How does a nanobody grip a hydrophobic patch while also satisfying the charges and backbone groups around its rim? That is the problem posed by this site on the nitrogen fixation protein NifHD from Thermodesulfobacteriales.

The target sequence, possibly a single domain of the protein: MSKLCEIMAIVRPNKMLATKKALAEIGLPSFTAFPCFGRGRQAGRVGEISYPISPEVIEKAKDMGPTFIPKRIILAVVPEAMVEKVVQTIIKVNQTGQHGDGKIFVLPVEESYRVRTGEKNLEALF

The starting nanobody: DVQLQASGGGSVQAGGSLRLSCVASQNIDRFFAMGWYRQVPGSQRERVALIYGDGTDYAGSVEGRFTISRDNAKNSIYLQMNNLKPEDSAVYYCRAIGYRDYWGQGTQVTVSS

A model of the two together, with the target as the first chain:
Amino acid sequence: MSKLCEIMAIVRPNKMLATKKALAEIGLPSFTAFPCFGRGRQAGRVGEISYPISPEVIEKAKDMGPTFIPKRIILAVVPEAMVEKVVQTIIKVNQTGQHGDGKIFVLPVEESYRVRTGEKNLEALF
Amino acid sequence: DVQLQASGGGSVQAGGSLRLSCVASQNIDRFFAMGWYRQVPGSQRERVALIYGDGTDYAGSVEGRFTISRDNAKNSIYLQMNNLKPEDSAVYYCRAIGYRDYWGQGTQVTVSS
Repeated sequence: MSKLCEIMAIVRPNKMLATKKALAEIGLPSFTAFPCFGRGRQAGRVGEISYPISPEVIEKAKDMGPTFIPKRIILAVVPEAMVEKVVQTIIKVNQTGQHGDGKIFVLPVEESYRVRTGEKNLEALF
Repeated sequence: DVQLQASGGGSVQAGGSLRLSCVASQNIDRFFAMGWYRQVPGSQRERVALIYGDGTDYAGSVEGRFTISRDNAKNSIYLQMNNLKPEDSAVYYCRAIGYRDYWGQGTQVTVSS
């Protein structure tokens, strides 16, 4: 049985449409995305943010200590052999060279189950 | 839309070989994975082999006997089936997995003892 991996990518919200399109172009069947907030080097000062953020977020940053910046998390589970292709696709779309481009983590997946059918592992993915 | 045409089935004695072919109506580079499934009447389809990127996956019952391969220039995948056994008898379907899921019509493989 092929080893499964989870790809967790943390990217800019304004890059999500382009990322979704690029993943579709390589045929990735499904993935999950959800909003979050992150604090990294970019979040040290609000004025250093390289993408538009809402006035409400800016106002809260002035009232609080360390600043958290909106981000998107993308989760996809794929066979190990597909990890490099998916990772490089995400990097290509999201890379600007600036702080805040994001991070990608690759984690092993012990087991996967499809809730509807109880199918396991590779069958649960496809 | 995408059509998958499977062929190469037939009757063979145990120990024999067959090669299945599946031709897609579009460039197969667009699919995340392609593969072969088989079904015996009254049972669910089961995975036989998948090919994705540089990786392959085989059901335990066929590993070492079956080989999946891909020819992008011909928009085709193949299943080389060696040392066939009566329990390999089934309808074999090819599948393309991407944004949408596509299935071929199937080709019958019958292995007699």

Residues are numbered sequentially along each chain, not by an antibody scheme. Each round edits the template, meaning the best design so far. All structures and outcomes here are computed predictions, untested by experiment.

## Round 1: A hydroxyl

What does F32Y do in CDR1? The modelled interface deteriorates, and the starting design remains the template. Binder F32 nestles among target G27, L28, P29, V78, M82, V86 and F126, whereas the tyrosine variant cannot be placed reliably. This largely nonpolar pocket probably offers a hydroxyl little in exchange for shedding its water.

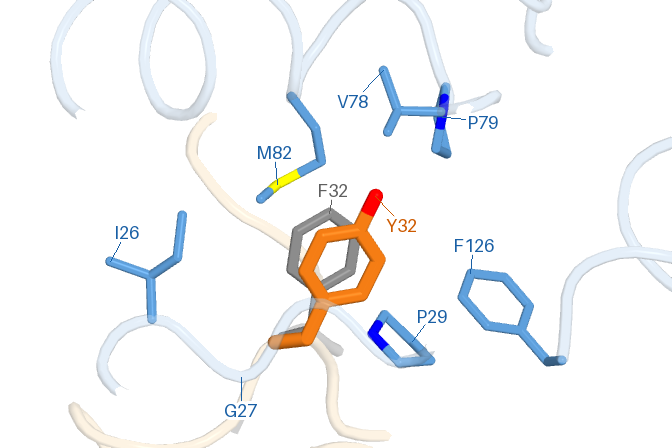
F32Y near target P29, V78, M82 and F126, with the old side chain gray, the new one orange and target residues blue. Dashes in these pictures mark polar contacts in a single prediction; some don't hold up in repeat predictions, and the text doesn't count them.

## Round 2: Flexible side chains

How does Y52K+I97M fare? The modelled interface deteriorates sharply, leaving no dependable pose. In the template, CDR2's Y52 hydrogen-bonds to target S2 and lies against P79, A81 and M82, while CDR3's I97 meets target F126. Flexible chains may replace these shaped surfaces poorly, though either edit could be responsible.

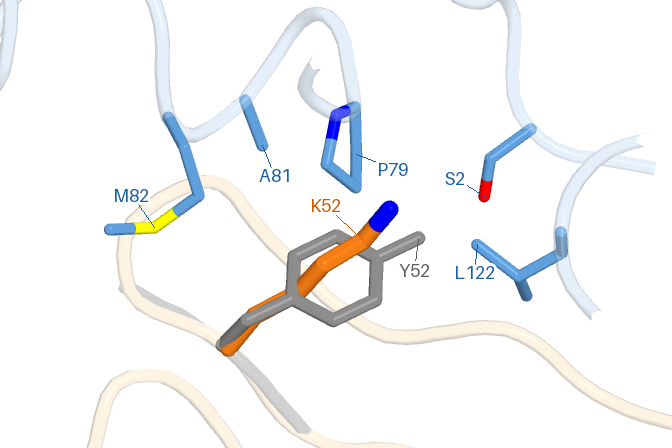
Y52K overlaid on the template pose, near target S2, P79, A81 and M82.

## Round 3: A more hydrophobic CDR2

What about L50F+D57L? There is a large deterioration, and the binder's placement becomes uncertain. Binder L50 rests on target L122 and F126, and binder D57 hydrogen-bonds to target S2, including its backbone. A leucine side chain cannot make those bonds, and phenylalanine may crowd position 50.

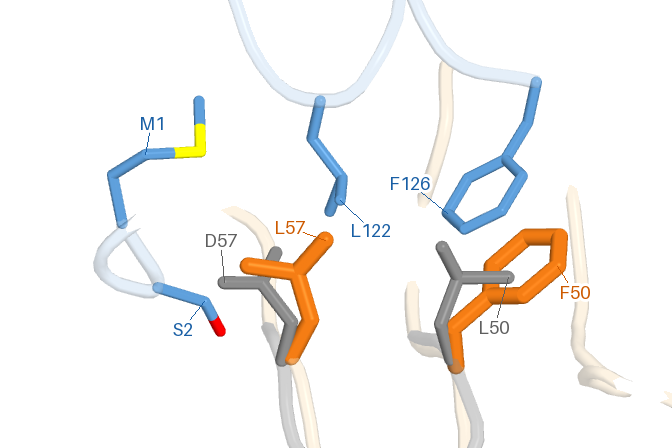
L50F+D57L overlaid on the template pose, near target M1, S2, L122 and F126.

## Round 4: A proline and an isomer

Does R30P+I97L help or hurt? The modelled interface deteriorates. Binder position 30 loses its faint touch on target I26 and G27, while L97 keeps target F126 and adds E123. Binder A33 also reaches F126, but binder L50 loses it, and F32 loses target P29 and V86. Together, the edits seem to shift the central packing.

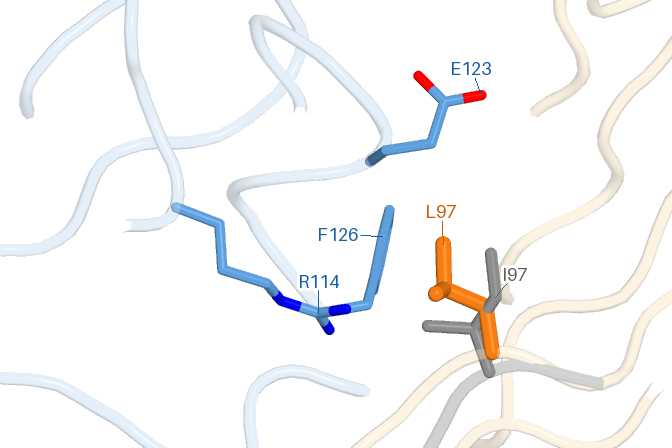
I97L near target R114, E123 and F126, with the old binder overlaid on the new pose.

## Round 5: Two serines

What follows from D29S+Y99S? The modelled interface holds about level, and the template stays. Binder position 29 has no lasting contact either way. CDR3's Y99 only grazes target A24 and G27, and serine still grazes G27, so the ring appears to contribute little.

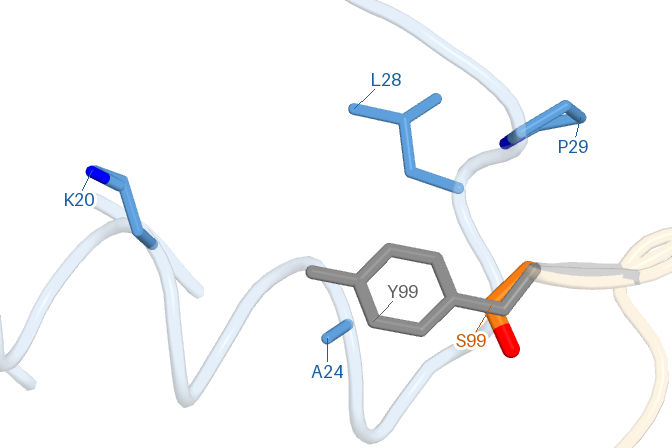
Y99S near target K20, A24, L28 and P29.

## Round 6: Aromatics in CDR2

How does the site respond to L50W+D57Y? The modelled interface deteriorates greatly, and no trustworthy pose emerges. Tryptophan may be too large for leucine's place against target L122 and F126, and tyrosine is unlikely to reproduce aspartate's hydrogen bonds to target S2. The two effects cannot be separated.

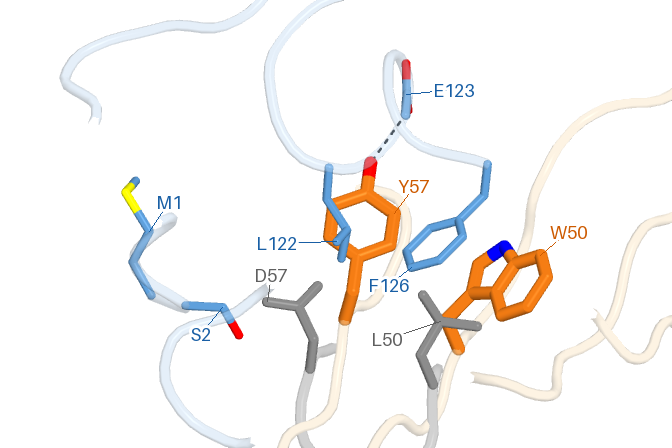
L50W+D57Y near target S2, L122, E123 and F126.

## Round 7: An acid and an alanine

Where does G53E+Y99A lead? The modelled interface improves, and both edits enter the template. CDR2's G53 merely brushes target M82, but E53 lies against target K85 and forms a salt bridge with it. A99 stays peripheral.

Elsewhere, binder Y52 trades target A81 and its S2 hydrogen bond for F126, while binder D57 and I97 gain packing against target S2 and P29, respectively. The charge pair is a plausible cause, although neither edit is tested alone.

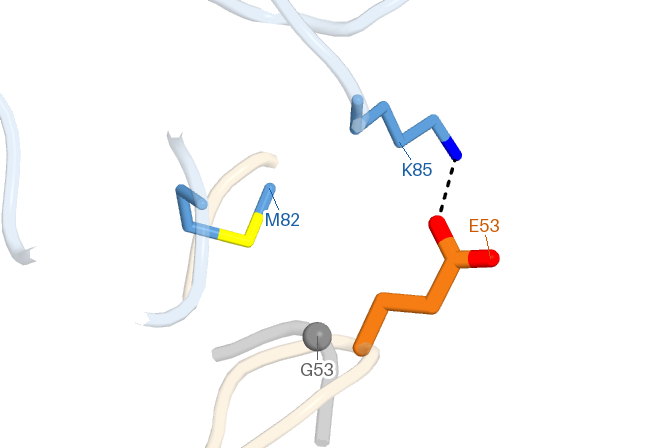
G53E near target M82 and K85.

## Round 8: The base of CDR3

What happens with R95V alone? The modelled interface deteriorates severely, with no reliable placement. Binder R95 lies against target F126. Arginine offers an aromatic ring both a long chain and a flat, charged tip, and valine probably falls short.

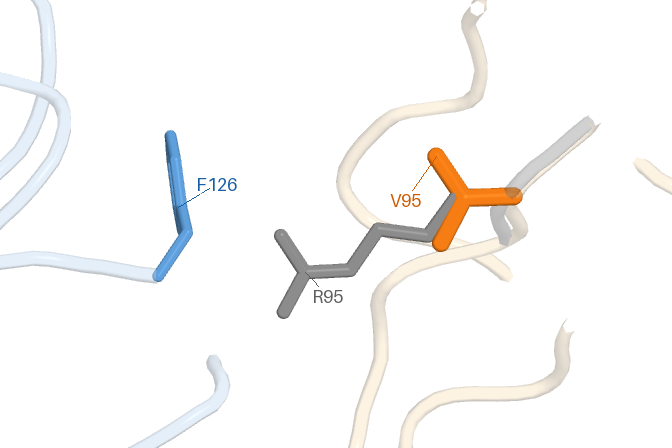
R95V overlaid on the template pose, near target F126.

## Round 9: One smaller, one larger

And D57S+G98L? A steep deterioration follows, leaving the pose unresolved. Serine may be unable to hold target S2 as binder D57 does. CDR3's G98 skims target G27 and P29, where leucine might fit awkwardly, so either edit could contribute.

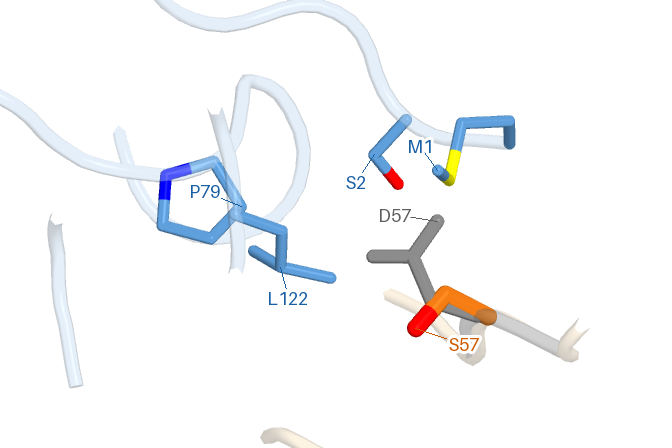
D57S overlaid on the template pose, near target M1, S2, P79 and L122.

## Round 10: Relocating an arginine

What comes of E53R+R95F? The modelled interface deteriorates heavily, and the binder finds no convincing position. The pair removes both the acid facing target K85 and the arginine against target F126. Offering F126 another aromatic ring apparently does not compensate.

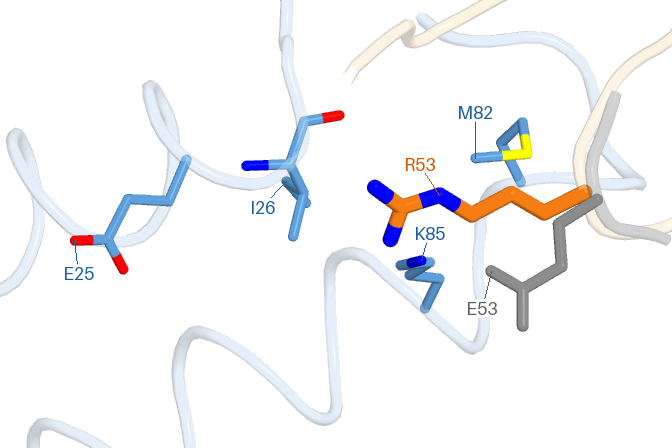
E53R overlaid on the template pose, near target E25, I26, M82 and K85.

## Round 11: Arginine with glutamine

What if the pair is E53R+G98Q? The modelled interface deteriorates, though a pose survives. Binder R53 touches target M82 and K85 without a salt bridge, Q98 meets target G27, and F32 loses target V86. Placing like charges together probably carries a cost. The milder outcome also suggests that R95F adds to the damage in round 10.

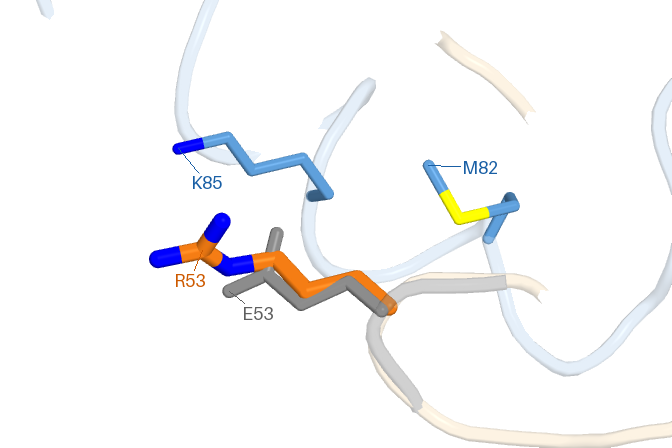
E53R near target M82 and K85.

## Round 12: Shorter side chains

How does D57G+I97S turn out? The deterioration is large, and no pose is credible. Glycine removes the binder side chain that bonds to target S2, while serine gives up the hydrocarbon surface against target P29 and F126. Either loss could matter.

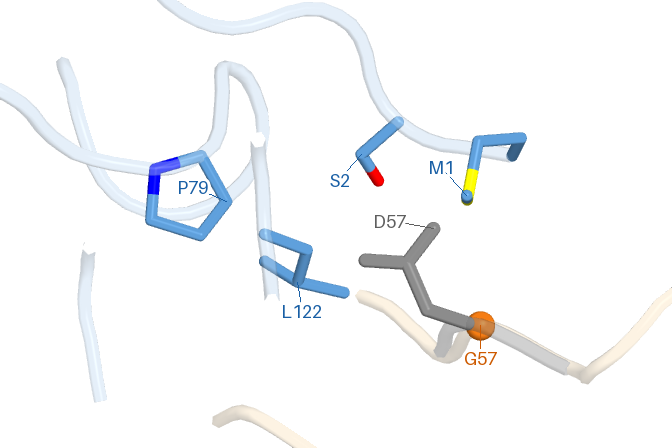
D57G overlaid on the template pose, near target M1, S2, P79 and L122.

## Round 13: One more methylene

Does D57E make a difference? Yes, the modelled interface deteriorates. Glutamate keeps the hydrogen bonds to target S2 and the packing against S2 and L122, so the contacts do not explain the result. The longer chain may simply be harder to hold in place.

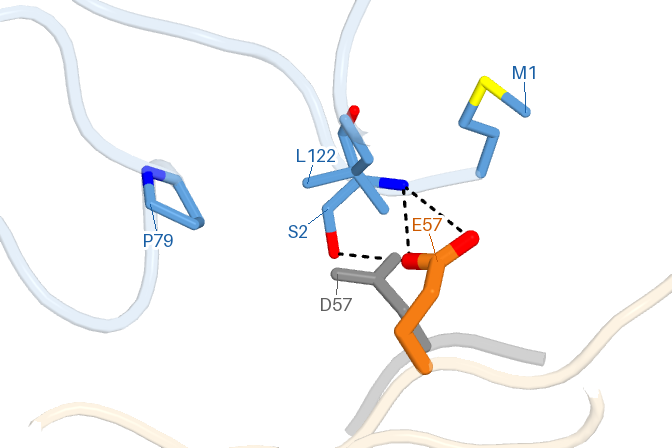
D57E near target M1, S2, P79 and L122.

## Round 14: The edge of CDR2

What does G55I+Y58W bring? The modelled interface deteriorates drastically, with the pose left in doubt. Binder G55 and Y58 only brush target A81 and M1, respectively. Added bulk may cause crowding, or the loop may need glycine's backbone freedom.

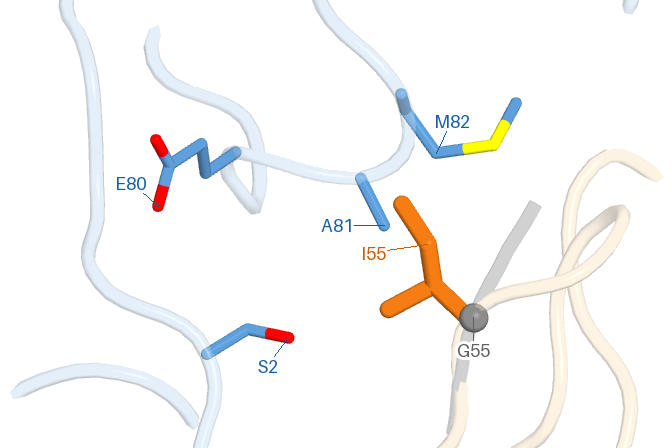
G55I overlaid on the template pose, near target S2, E80, A81 and M82.

## Round 15: A serine in CDR3

What does G98S do by itself? The modelled interface improves, and S98 joins the template. Glycine's glancing contact with target G27 and P29 becomes firmer packing against G27. A small side chain plausibly fills a gap over this target glycine.

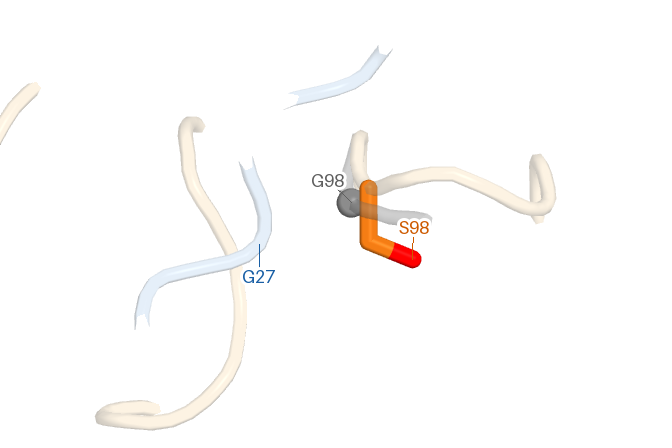
G98S near target G27.

## Round 16: Two glycines

How does E53G+S98G compare? The modelled interface deteriorates by a wide margin. The salt bridge to target K85 disappears, and position 98 again only skims the target. Binder Y52 regains target S2 and A81 but leaves F126, and binder D57 loses its packing against S2. Since A99 remains, those shifts in round 7 probably stem from E53.

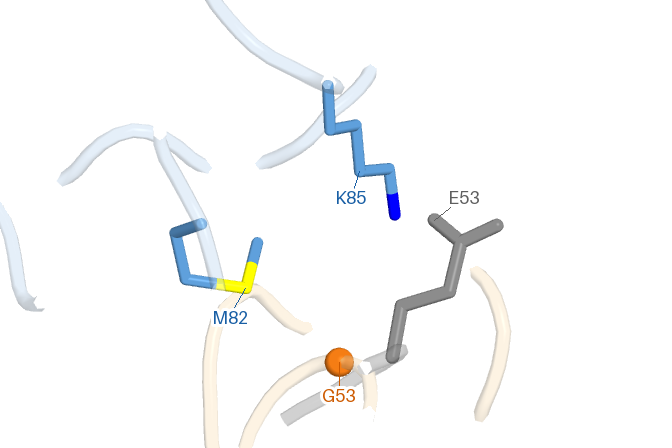
E53G near target M82 and K85.

## Round 17: Two tryptophans

What is the effect of F32W+R95W? The modelled interface deteriorates sharply, and the binder cannot be positioned with confidence. Both original residues touch target F126, and binder F32 also occupies the pocket by target L28 and V78. The larger rings may not fit at one or both positions.

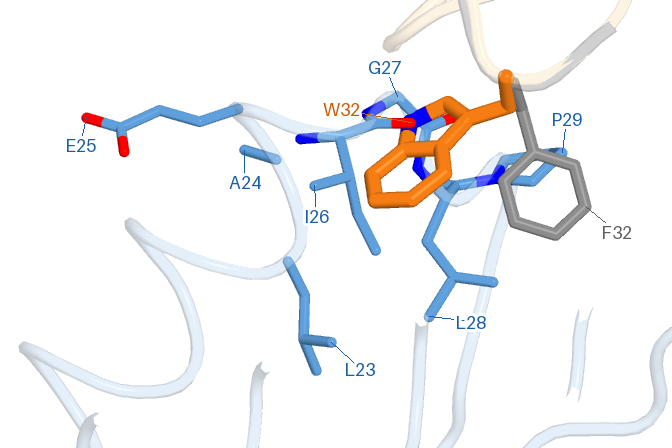
F32W overlaid on the template pose, near target I26, G27, L28 and P29.

## Round 18: An isomer and a serine

What results from I28L+D54S? The modelled interface improves, and both edits are kept. Binder position 28 makes no persistent target contact before or after. Binder D54 grazes target A81, and S54 grazes M82 as well. Such faint contacts explain little, though loop shape or the removal of a charge beside binder E53 may matter.

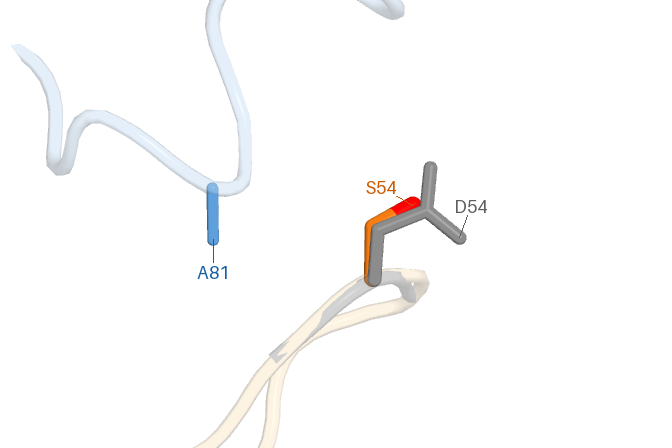
D54S near target A81.

## What the target wants

The best design carries I28L+G53E+D54S+G98S+Y99A. Its interface is predicted with confidence and improves greatly on the start.

Its sequence: DVQLQASGGGSVQAGGSLRLSCVASQNLDRFFAMGWYRQVPGSQRERVALIYESGTDYAGSVEGRFTISRDNAKNSIYLQMNNLKPEDSAVYYCRAISARDYWGQGTQVTVSS

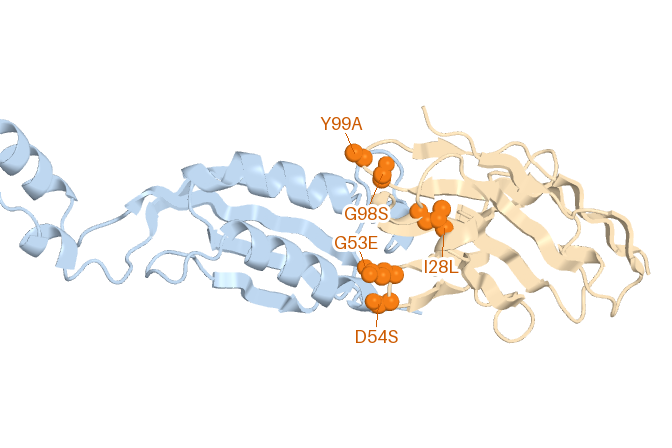
The final complex, with the target pale blue, the binder pale orange and side chains that differ from the start as orange spheres.

The predictions favor phenylalanine at binder position 32 in the hydrophobic pocket, with L50, Y52, R95 and I97 gathered around target F126. Single edits support keeping F32 and R95, while the evidence for the other three comes from paired edits.

At the rim, they favor a short acid at binder position 57 for target S2, glutamate at 53 for target K85, and a small serine at 98 against target G27. The binder's framework R47, never edited, supplies a salt bridge to target E123.

They disfavor a hydroxyl on the ring at 32, valine at 95 and even a longer acid at 57. With less certainty, they also argue against positive charge at 53, larger rings in the core, and added bulk at 55 and 58.